Q: Which surface of the target does the binder cover? The target is a cupin type-2 domain-containing protein from Pseudomonadota, possibly one domain of a longer protein, and the binder is a 67-residue minibinder.
The target sequence: MKRFLMKTLPLLVLMSGSALAQSIEVDTLESRPTSIGSPDLFTGQPVIDPLFAETDYSSVTAGVVTFPPGARAAWHTHPAGQILVVTSGVGWVQTRGEERQEIRAGDVVRIPPDIEHWHGASAENSMTHIAIQEAVDGSAADWLSHVTDDEYAE
The starting binder: SIDIESMTNERKLNWMASDEMIIGLLSDRLEVAEASGKEGAEENAEELREQIEITKANLEALEAALQ

Predicted starting complex, target first:
Amino acid sequence: MKRFLMKTLPLLVLMSGSALAQSIEVDTLESRPTSIGSPDLFTGQPVIDPLFAETDYSSVTAGVVTFPPGARAAWHTHPAGQILVVTSGVGWVQTRGEERQEIRAGDVVRIPPDIEHWHGASAENSMTHIAIQEAVDGSAADWLSHVTDDEYAE
Amino acid sequence: SIDIESMTNERKLNWMASDEMIIGLLSDRLEVAEASGKEGAEENAEELREQIEITKANLEALEAALQ
Repeated sequence: MKRFLMKTLPLLVLMSGSALAQSIEVDTLESRPTSIGSPDLFTGQPVIDPLFAETDYSSVTAGVVTFPPGARAAWHTHPAGQILVVTSGVGWVQTRGEERQEIRAGDVVRIPPDIEHWHGASAENSMTHIAIQEAVDGSAADWLSHVTDDEYAE
Repeated sequence: SIDIESMTNERKLNWMASDEMIIGLLSDRLEVAEASGKEGAEENAEELREQIEITKANLEALEAALQ
């Protein structure tokens, strides 16, 4: 009869080893490319600083958007809704068929799924907000027509 | 490309102010990117330089078109 000194330590190594592959990542400002918003999707020239995109473990996307006075997004929807956090200035948000609402630094805007809306700066002030939305099947927004000067002024 | 000749002077002045703001924002980003040694920063700096030059050219065209 042979004696065998097998330890259960290999099982503990297997249970712990797989969890150690990940680490904290810091995405520095200069590693995230600043861009001007596409004229296909915006009126005026907003400056966009990306924050984060979809990953293997999160569908949340975000960017910081600075709108010069009069600049605004086209009409659009978000399949999972959107949150705006206004960090500076004075802006406007509007649901199609409703009155325009003013938004200011410190305000949090909650936009439900599939609501046609736009947001941007007021006519007299720039506005900066963080925009946070979830991608559904690889898409975070469905873009529609531009907001005309007449629609903007109402 | 903006149709500058069709704009009022008020609209031209508003877009000039916007261009000046944009140049300032992009220049701040460029300064950070140029000071960095990190991967990707120089490519970002090159894109920022191009965008700044485009915006400056538009600003000059608007100024020249004022009445």

A: It covers a patch made of a short helix, neighboring strands and the loops around them. Binder helix 1 does most of the work. Its Ser18, Met21 and Ile22 lie against target Pro68, with Met21 also reaching target Ser126 and Ile22 reaching target Gln45 and Val47. Leu25 covers target Val47 and Thr66. Further along, binder Arg29 rests on target Leu29 and forms a salt bridge with target Asp49, while Val32 and Ser36 meet target Glu30, Ser36 with a hydrogen bond. Lys38, in the loop between the helices, sits against target Thr28. From helix 2, Asn44 hydrogen-bonds to the backbone of target Glu30 and leans on target Pro33, and Leu48 covers target Thr34. Everything said here about structure and binding comes from computational prediction, not from measurement.

Q: That starting design is the current lead. What does p.Arg11Lys/p.Leu26Pro/p.Glu47Leu do to it?

A: This variant ranks far worse, so the lead is unchanged. Before the change, Leu26 in helix 1 lightly touches target Thr34, Ile36 and Val47, Glu47 in helix 2 grazes target Pro33, and Arg11 has no lasting contact. Afterwards the binder cannot be placed with confidence, so there are no new contacts to interpret. Proline tends to disrupt helices, which may contribute, but the three mutations are not separated here.

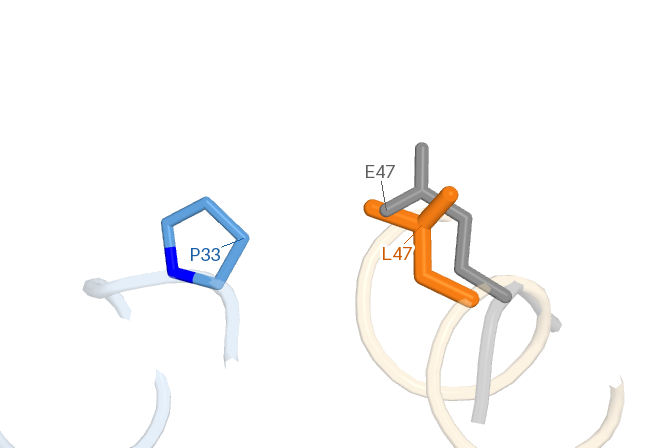
p.Glu47Leu near target Pro33, with the old side chain in gray, the new one in orange and the target in blue; the variant is laid onto the earlier design's pose. In every panel, a dashed line is a polar contact in that particular model; the description keeps to bonds found in a majority of the models.

Q: And p.Arg11Lys/p.Ile54Lys/p.Thr55Asn?

A: The trio is computed to be favorable, and all three mutations carry forward into a new current lead. Thr55, in helix 2, starts without a lasting contact; Asn55 hydrogen-bonds to target Gln45, a sensible match of two polar side chains. Lys11 comes only lightly near target Asp149, and Lys54 touches nothing steadily. Binder Val32 also gains contact with target Leu29. Asn55 offers the clearest new contact, but the gain belongs to the set.

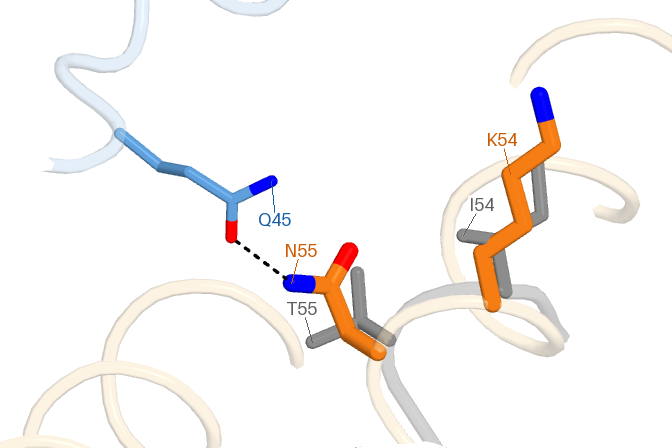
p.Thr55Asn and p.Ile54Lys, shown with target Gln45.

Q: What happens with p.Asp28Phe, in helix 1?

A: It is predicted to bind far more weakly, and the lead keeps Asp28. The aspartate has no steady partner on the target, and the phenylalanine manages only a light touch on target Leu29. The contacts don't explain so large a drop. One possibility is that swapping an acid for a big greasy ring costs the binder something away from the interface.

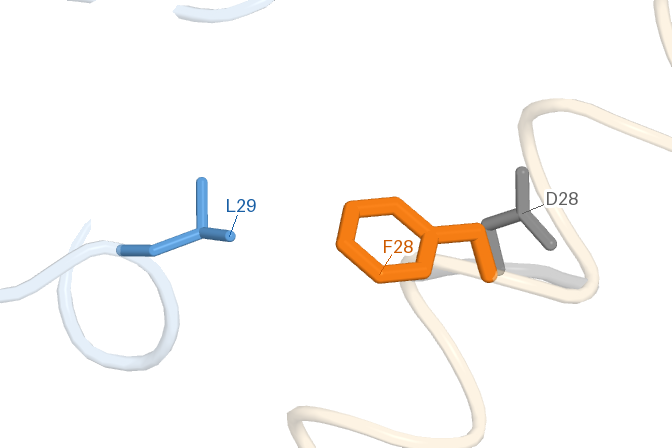
p.Asp28Phe near target Leu29.

Q: How does p.Trp15Tyr/p.Leu25Arg/p.Gln51Met compare with the current lead?

A: It scores far below the lead, which stays as it is. In the lead, Trp15 and Leu25 on helix 1 cover target Gly44 and the Val47–Thr66 pair respectively, while Gln51 on helix 2 lies against target Ile36. With all three replaced, no trustworthy placement emerges. Arg25 puts a charge where an oily side chain had met target Val47, a plausible cost, though the trial cannot assign blame among the three.

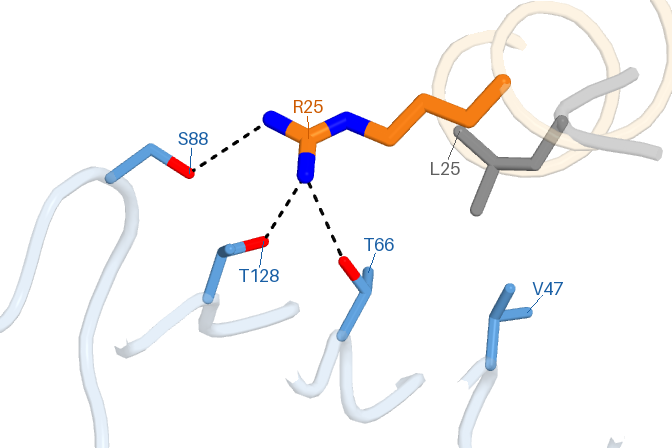
p.Leu25Arg, shown with target Val47, Thr66, Ser88 and Thr128.

Q: What about p.Ile22Trp, also in helix 1?

A: This single mutation makes a far poorer predicted binder, so Ile22 stays. The isoleucine nestles against target Gln45, Val47 and Pro68. Tryptophan is also hydrophobic, but much larger, and the model no longer settles on a reliable pose. The likely reason is bulk: the space that suits isoleucine may not admit a double ring.

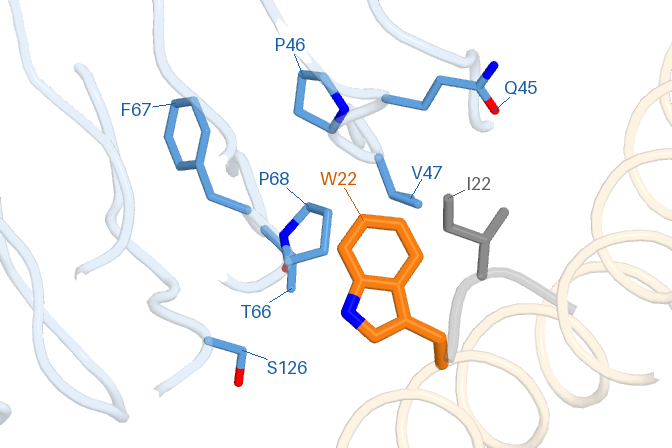
p.Ile22Trp, shown with target Gln45, Pro46, Val47, Thr66, Phe67, Pro68 and Ser126.

Q: Then p.Asp19Leu/p.Arg29Glu?

A: The pair is computed to be strongly unfavorable and is not kept. Binder Arg29 rests on target Leu29 and Thr34 and pairs its positive charge with target Asp49; Asp19 only grazes target Gln45. The variant has no dependable pose. Glu29 would face target Asp49 with a like charge, so repulsion is a reasonable suspicion, but Leu19 arrives at the same time and may share the damage.

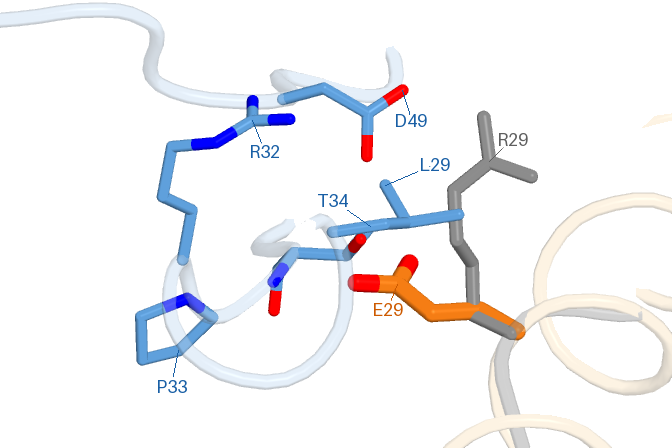
p.Arg29Glu, shown with target Leu29, Arg32, Pro33, Thr34 and Asp49; the variant is laid onto the earlier design's pose.

Q: What does p.Asp28Lys do?

A: It ranks worse than the current lead, though not by the wide margin seen with Phe28, and Asp28 remains. Neither the aspartate nor the lysine has a steady contact with the target, so the interface gives no explanation. Both replacements tried here remove a negative charge, which may matter to the binder itself.

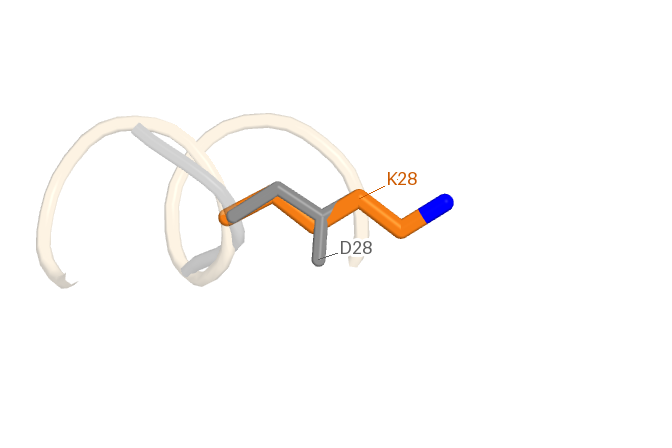
p.Asp28Lys, with no target residue close enough to be drawn.

Q: And p.Leu26Gln?

A: On its own, this mutation is predicted to weaken binding greatly, and Leu26 is retained. The leucine makes only slight contact with target Thr34, Ile36 and Val47, yet with glutamine the pose is no longer reliable. A polar side chain probably suits this largely oily spot poorly. Leu26 seems to matter more than its light contacts suggest.

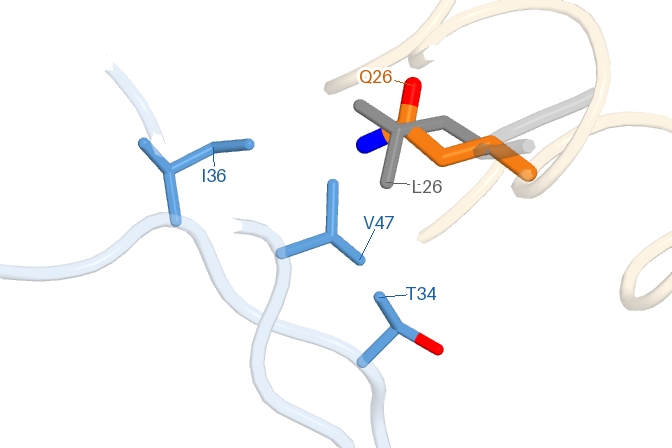
p.Leu26Gln, shown with target Thr34, Ile36 and Val47.

Q: How does p.Met21Asn/p.Ile22Tyr fare?

A: Far below the lead in the ranking, so neither mutation is adopted. Met21 covers target Pro68 and Ser126, but Asn21 holds on to neither. Tyr22 still lies against target Val47 and Pro68 and adds a hydrogen bond to the backbone of target Gln45. Meanwhile the whole binder shifts: Lys11 meets target Glu124, Trp15 and Ser18 move onto target Pro69, and Asn55 loses its hydrogen bond to target Gln45. Losing the oily methionine and enlarging residue 22 could both contribute.

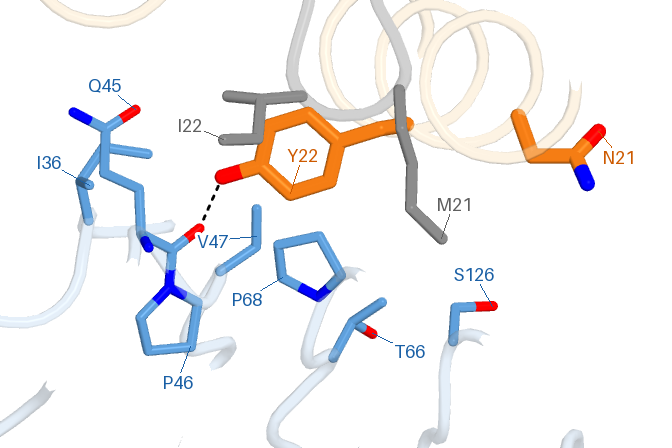
p.Ile22Tyr and p.Met21Asn, shown with target Ile36, Gln45, Pro46, Val47, Thr66, Pro68 and Ser126.

Q: What about p.Ala33Leu, toward the end of helix 1?

A: This variant is a better predicted binder and becomes the current lead, with Leu33 carried forward. Ala33 merely skims target Glu30, whereas Leu33 sits firmly against it, probably because the larger side chain covers more surface. Ser18 and Asp19 also gain hydrogen bonds to target Gln45. There are losses too: Leu25 loosens from target Thr66, and Val32 leaves target Leu29 and Glu30.

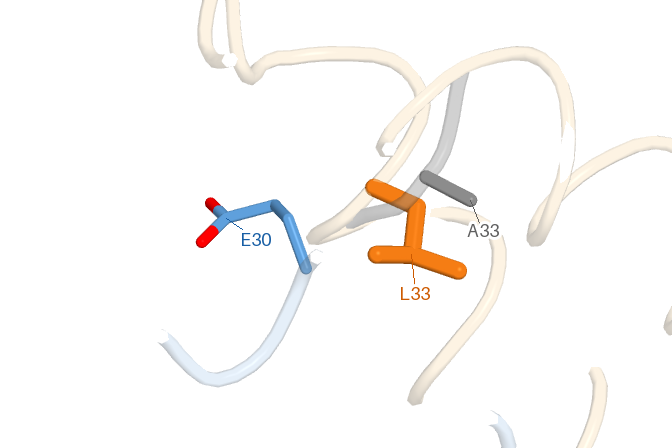
p.Ala33Leu against target Glu30.

Q: Does p.Lys11Phe/p.Leu33Ile/p.Glu39Lys change the picture?

A: It is computed to be far less favorable, and the lead stands. In the lead, Lys11 forms a salt bridge with target Asp149; uncharged Phe11 cannot, and finds no steady contact. Ile33 still covers target Glu30, while Lys39, in the loop, loses a slight contact with that residue. Asn44 gains a hydrogen bond to the backbone of target Ser31, but Ser36 loses its own to target Glu30 and Ile22 leaves target Pro68. The lost salt bridge is a likely contributor, not a proven cause.

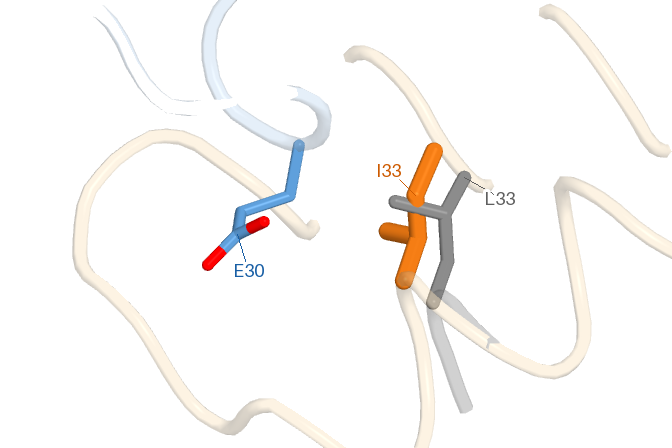
p.Leu33Ile against target Glu30.

Q: What is the effect of p.Arg29Pro/p.Gln51Leu?

A: Predicted binding is much weaker, and both original residues stay. Binder Arg29 lies along target Leu29, hydrogen-bonds to target Thr34 and bridges to target Asp49; Pro29 keeps just a faint touch on target Leu29. Leu51 has only slight contact with target Thr34, Ser35 and Ile36, where Gln51 lies firmly on Ile36. New contacts from Leu25, Val32 and Leu33 don't compensate, and Asn55 loses target Gln45. The missing positive charge probably hurts, though Leu51 may add to the loss.

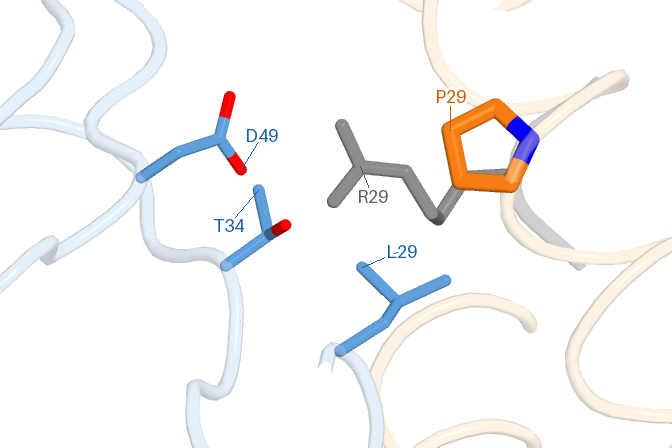
p.Arg29Pro, shown with target Leu29, Thr34 and Asp49.

Q: And p.Leu25Met/p.Lys38Arg?

A: The pair scores above the lead and replaces it, so Met25 and Arg38 both carry forward. Leu25 has only light contact with target Val47 and Thr66 by this stage, while Met25 presses against both. In the loop, Arg38 covers target Thr28 and Glu30 and adds a salt bridge to Glu30, an apt pairing of opposite charges. Ile22 gives up target Pro68, and Leu48 gives up target Thr34. The two mutations arrive together, so their shares are unknown.

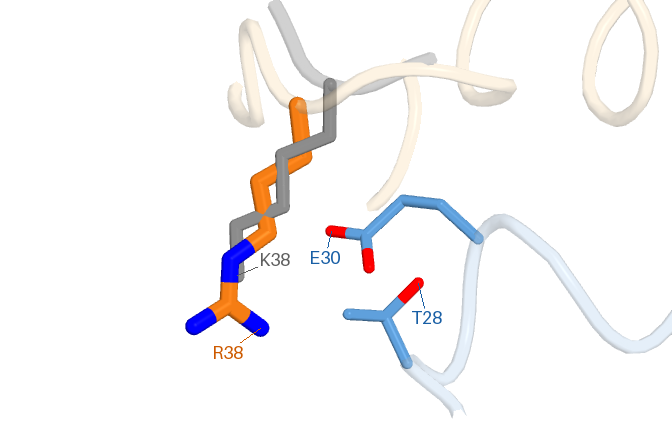
p.Lys38Arg, shown with target Thr28 and Glu30.

Q: What follows from p.Arg38Leu/p.Gly40Asp, both in the loop?

A: A far poorer predicted binder, so the lead keeps Arg38 and Gly40. Leu38 still lies against target Glu30 and reaches Ser31, but it cannot form the salt bridge. Asp40 loses the slight contact Gly40 had with Glu30. Elsewhere, Ile22, Leu26 and Arg29 pick up contacts, while Trp15, Ser18 and Asp19 all let go of target Gln45. Removing a positive charge and adding a negative one near target Glu30 is a plausible electrostatic cost, shared between the mutations.

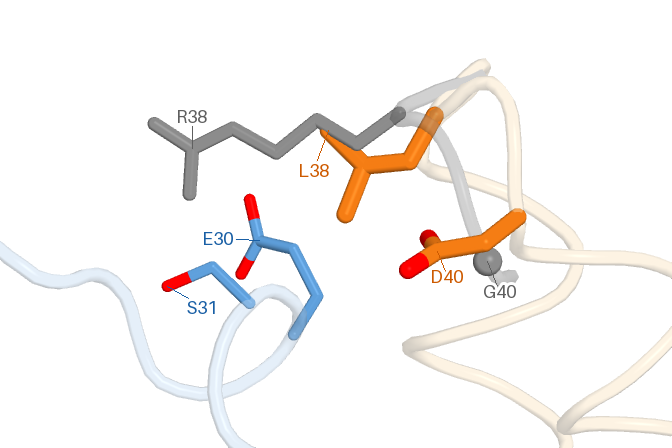
p.Arg38Leu and p.Gly40Asp, shown with target Glu30 and Ser31; the old binder is laid onto the new pose.

Q: How does p.Glu39Phe score, in the same loop?

A: About level with the current lead, which therefore stays in place. Glu39 has slight contact with target Thr28 and Glu30, and Phe39 has slight contact with Glu30 alone. With so little at stake on either side, this position appears tolerant.

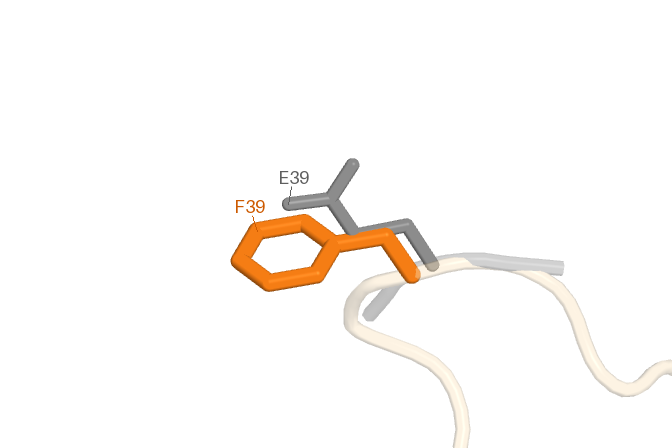
p.Glu39Phe, with no target residue close enough to be drawn.

Q: What about p.Ser18Asn/p.Arg29Ser/p.Glu39Asn?

A: It ranks worse, and none of the three is kept. Asn18 stays against target Pro68 but trades the hydrogen bond to target Gln45 for one to the backbone of target Pro69. Ser29 only brushes target Thr34, giving up the salt bridge to target Asp49, and Asn39 stays marginal. Trp15 and Asp19 also lose target Gln45, while Leu48 regains target Thr34. The short, uncharged Ser29 is a likely weak point, though Asn18 could contribute.

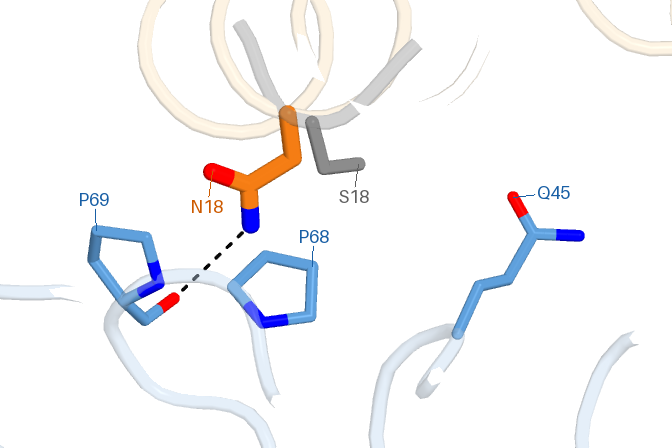
p.Ser18Asn, shown with target Gln45, Pro68 and Pro69.

Q: And p.Asp19Glu/p.Ile22Gly?

A: This variant is computed to be far inferior, leaving the lead intact. Glu19 preserves the hydrogen bond to target Gln45. Gly22, however, merely grazes Gln45, where Ile22 covers target Ile36, Gln45 and Val47. Trp15 also comes away from target Gly44 and Gln45, and Ser18 loses its hydrogen bond; new contacts from Leu26 and Leu48 don't make up for this. The missing side chain at 22 is the likelier problem, though Glu19 is not cleared.

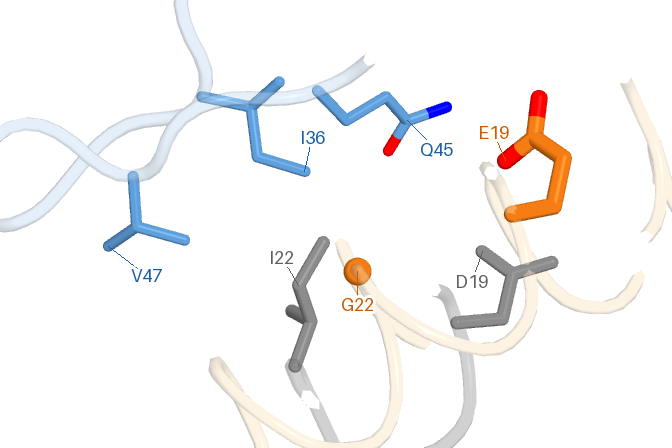
p.Ile22Gly and p.Asp19Glu, shown with target Ile36, Gln45 and Val47.

Q: What does p.Asp19Asn do alone?

A: It is predicted to bind more weakly, so Asp19 remains. Asn19 keeps the hydrogen bond to target Gln45, but Ser18 loses its own, and Ile22 exchanges target Ile36 for Pro68. These shifts explain the result only in part; the lost negative charge may also matter.

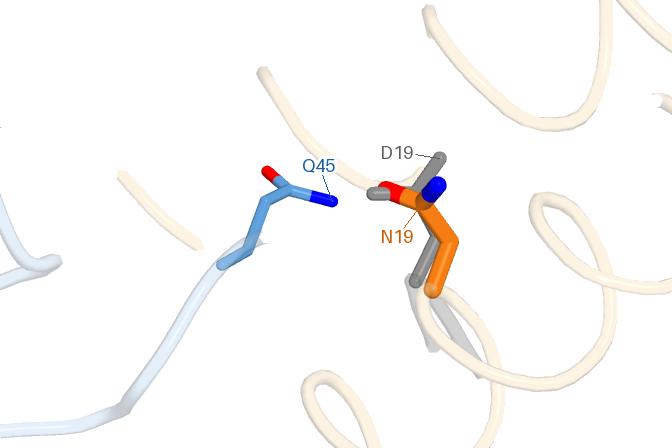
p.Asp19Asn beside target Gln45.

Q: And p.Arg38Ser?

A: Another single mutation, and it ranks worse; Arg38 stays. Ser38 retains only a faint contact with target Glu30, losing both the salt bridge and the cover over target Thr28. Leu48 regains target Thr34, without offsetting the drop. A short, uncharged side chain probably cannot replace arginine beside an acid.

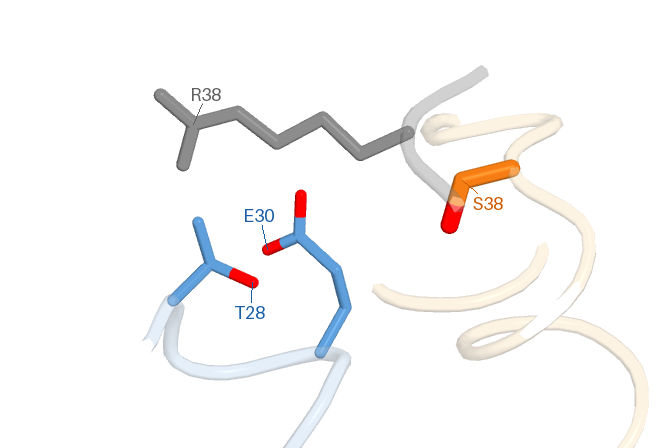
p.Arg38Ser, shown with target Thr28 and Glu30.

Q: Which design is the overall best, and how does it compare with the start?

A: The best is the lead formed by p.Leu25Met/p.Lys38Arg, which also carries Lys11, Leu33, Lys54 and Asn55. It ranks far better than the starting design, and its predicted interface is a confident one.
The final binder: SIDIESMTNEKKLNWMASDEMIIGMLSDRLEVLEASGREGAEENAEELREQIEKNKANLEALEAALQ

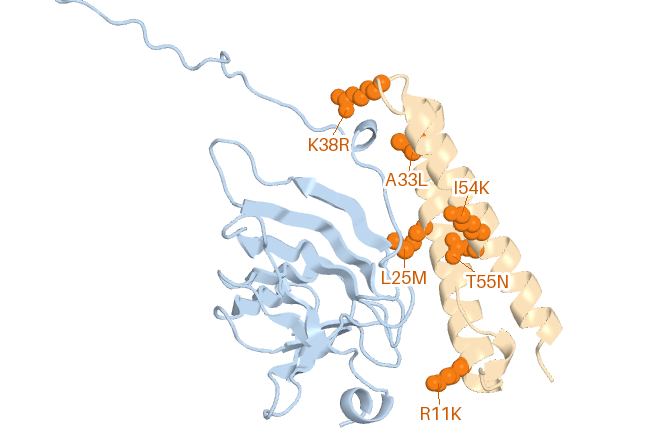
The whole final complex, with the target in pale blue, the binder in pale orange and the side chains that differ from the start as orange spheres.

Q: What, then, does this target want from a binder?

A: The predictions favor a mostly oily strip on helix 1, flanked by well-placed charges. At 22, they favor isoleucine: tryptophan fails alone, and tyrosine and glycine fail in company. Leu26 should stay oily, since glutamine alone is costly. Met25 suits target Val47 and Thr66, although its gain is shared with Arg38. Leu33 is favored over alanine against target Glu30.

Positive charge belongs opposite the target's acids. Arg29 faces Asp49, and glutamate, proline and serine there all lose, though always alongside other mutations. Arg38 faces Glu30, and serine alone is worse. Lys11 can pair with Asp149, but its benefit is never isolated. Around target Gln45, polar Ser18, Asp19 and Asn55 fit well; of these, only Asp19 is tested alone, where asparagine ranks worse.

What to avoid is bulk or emptiness at 22, polarity at 26, and loss of positive charge at 38 and probably at 29. Asp28 is also best left alone, even though its contacts don't show why. Position 39 looks freer, since phenylalanine there changes little.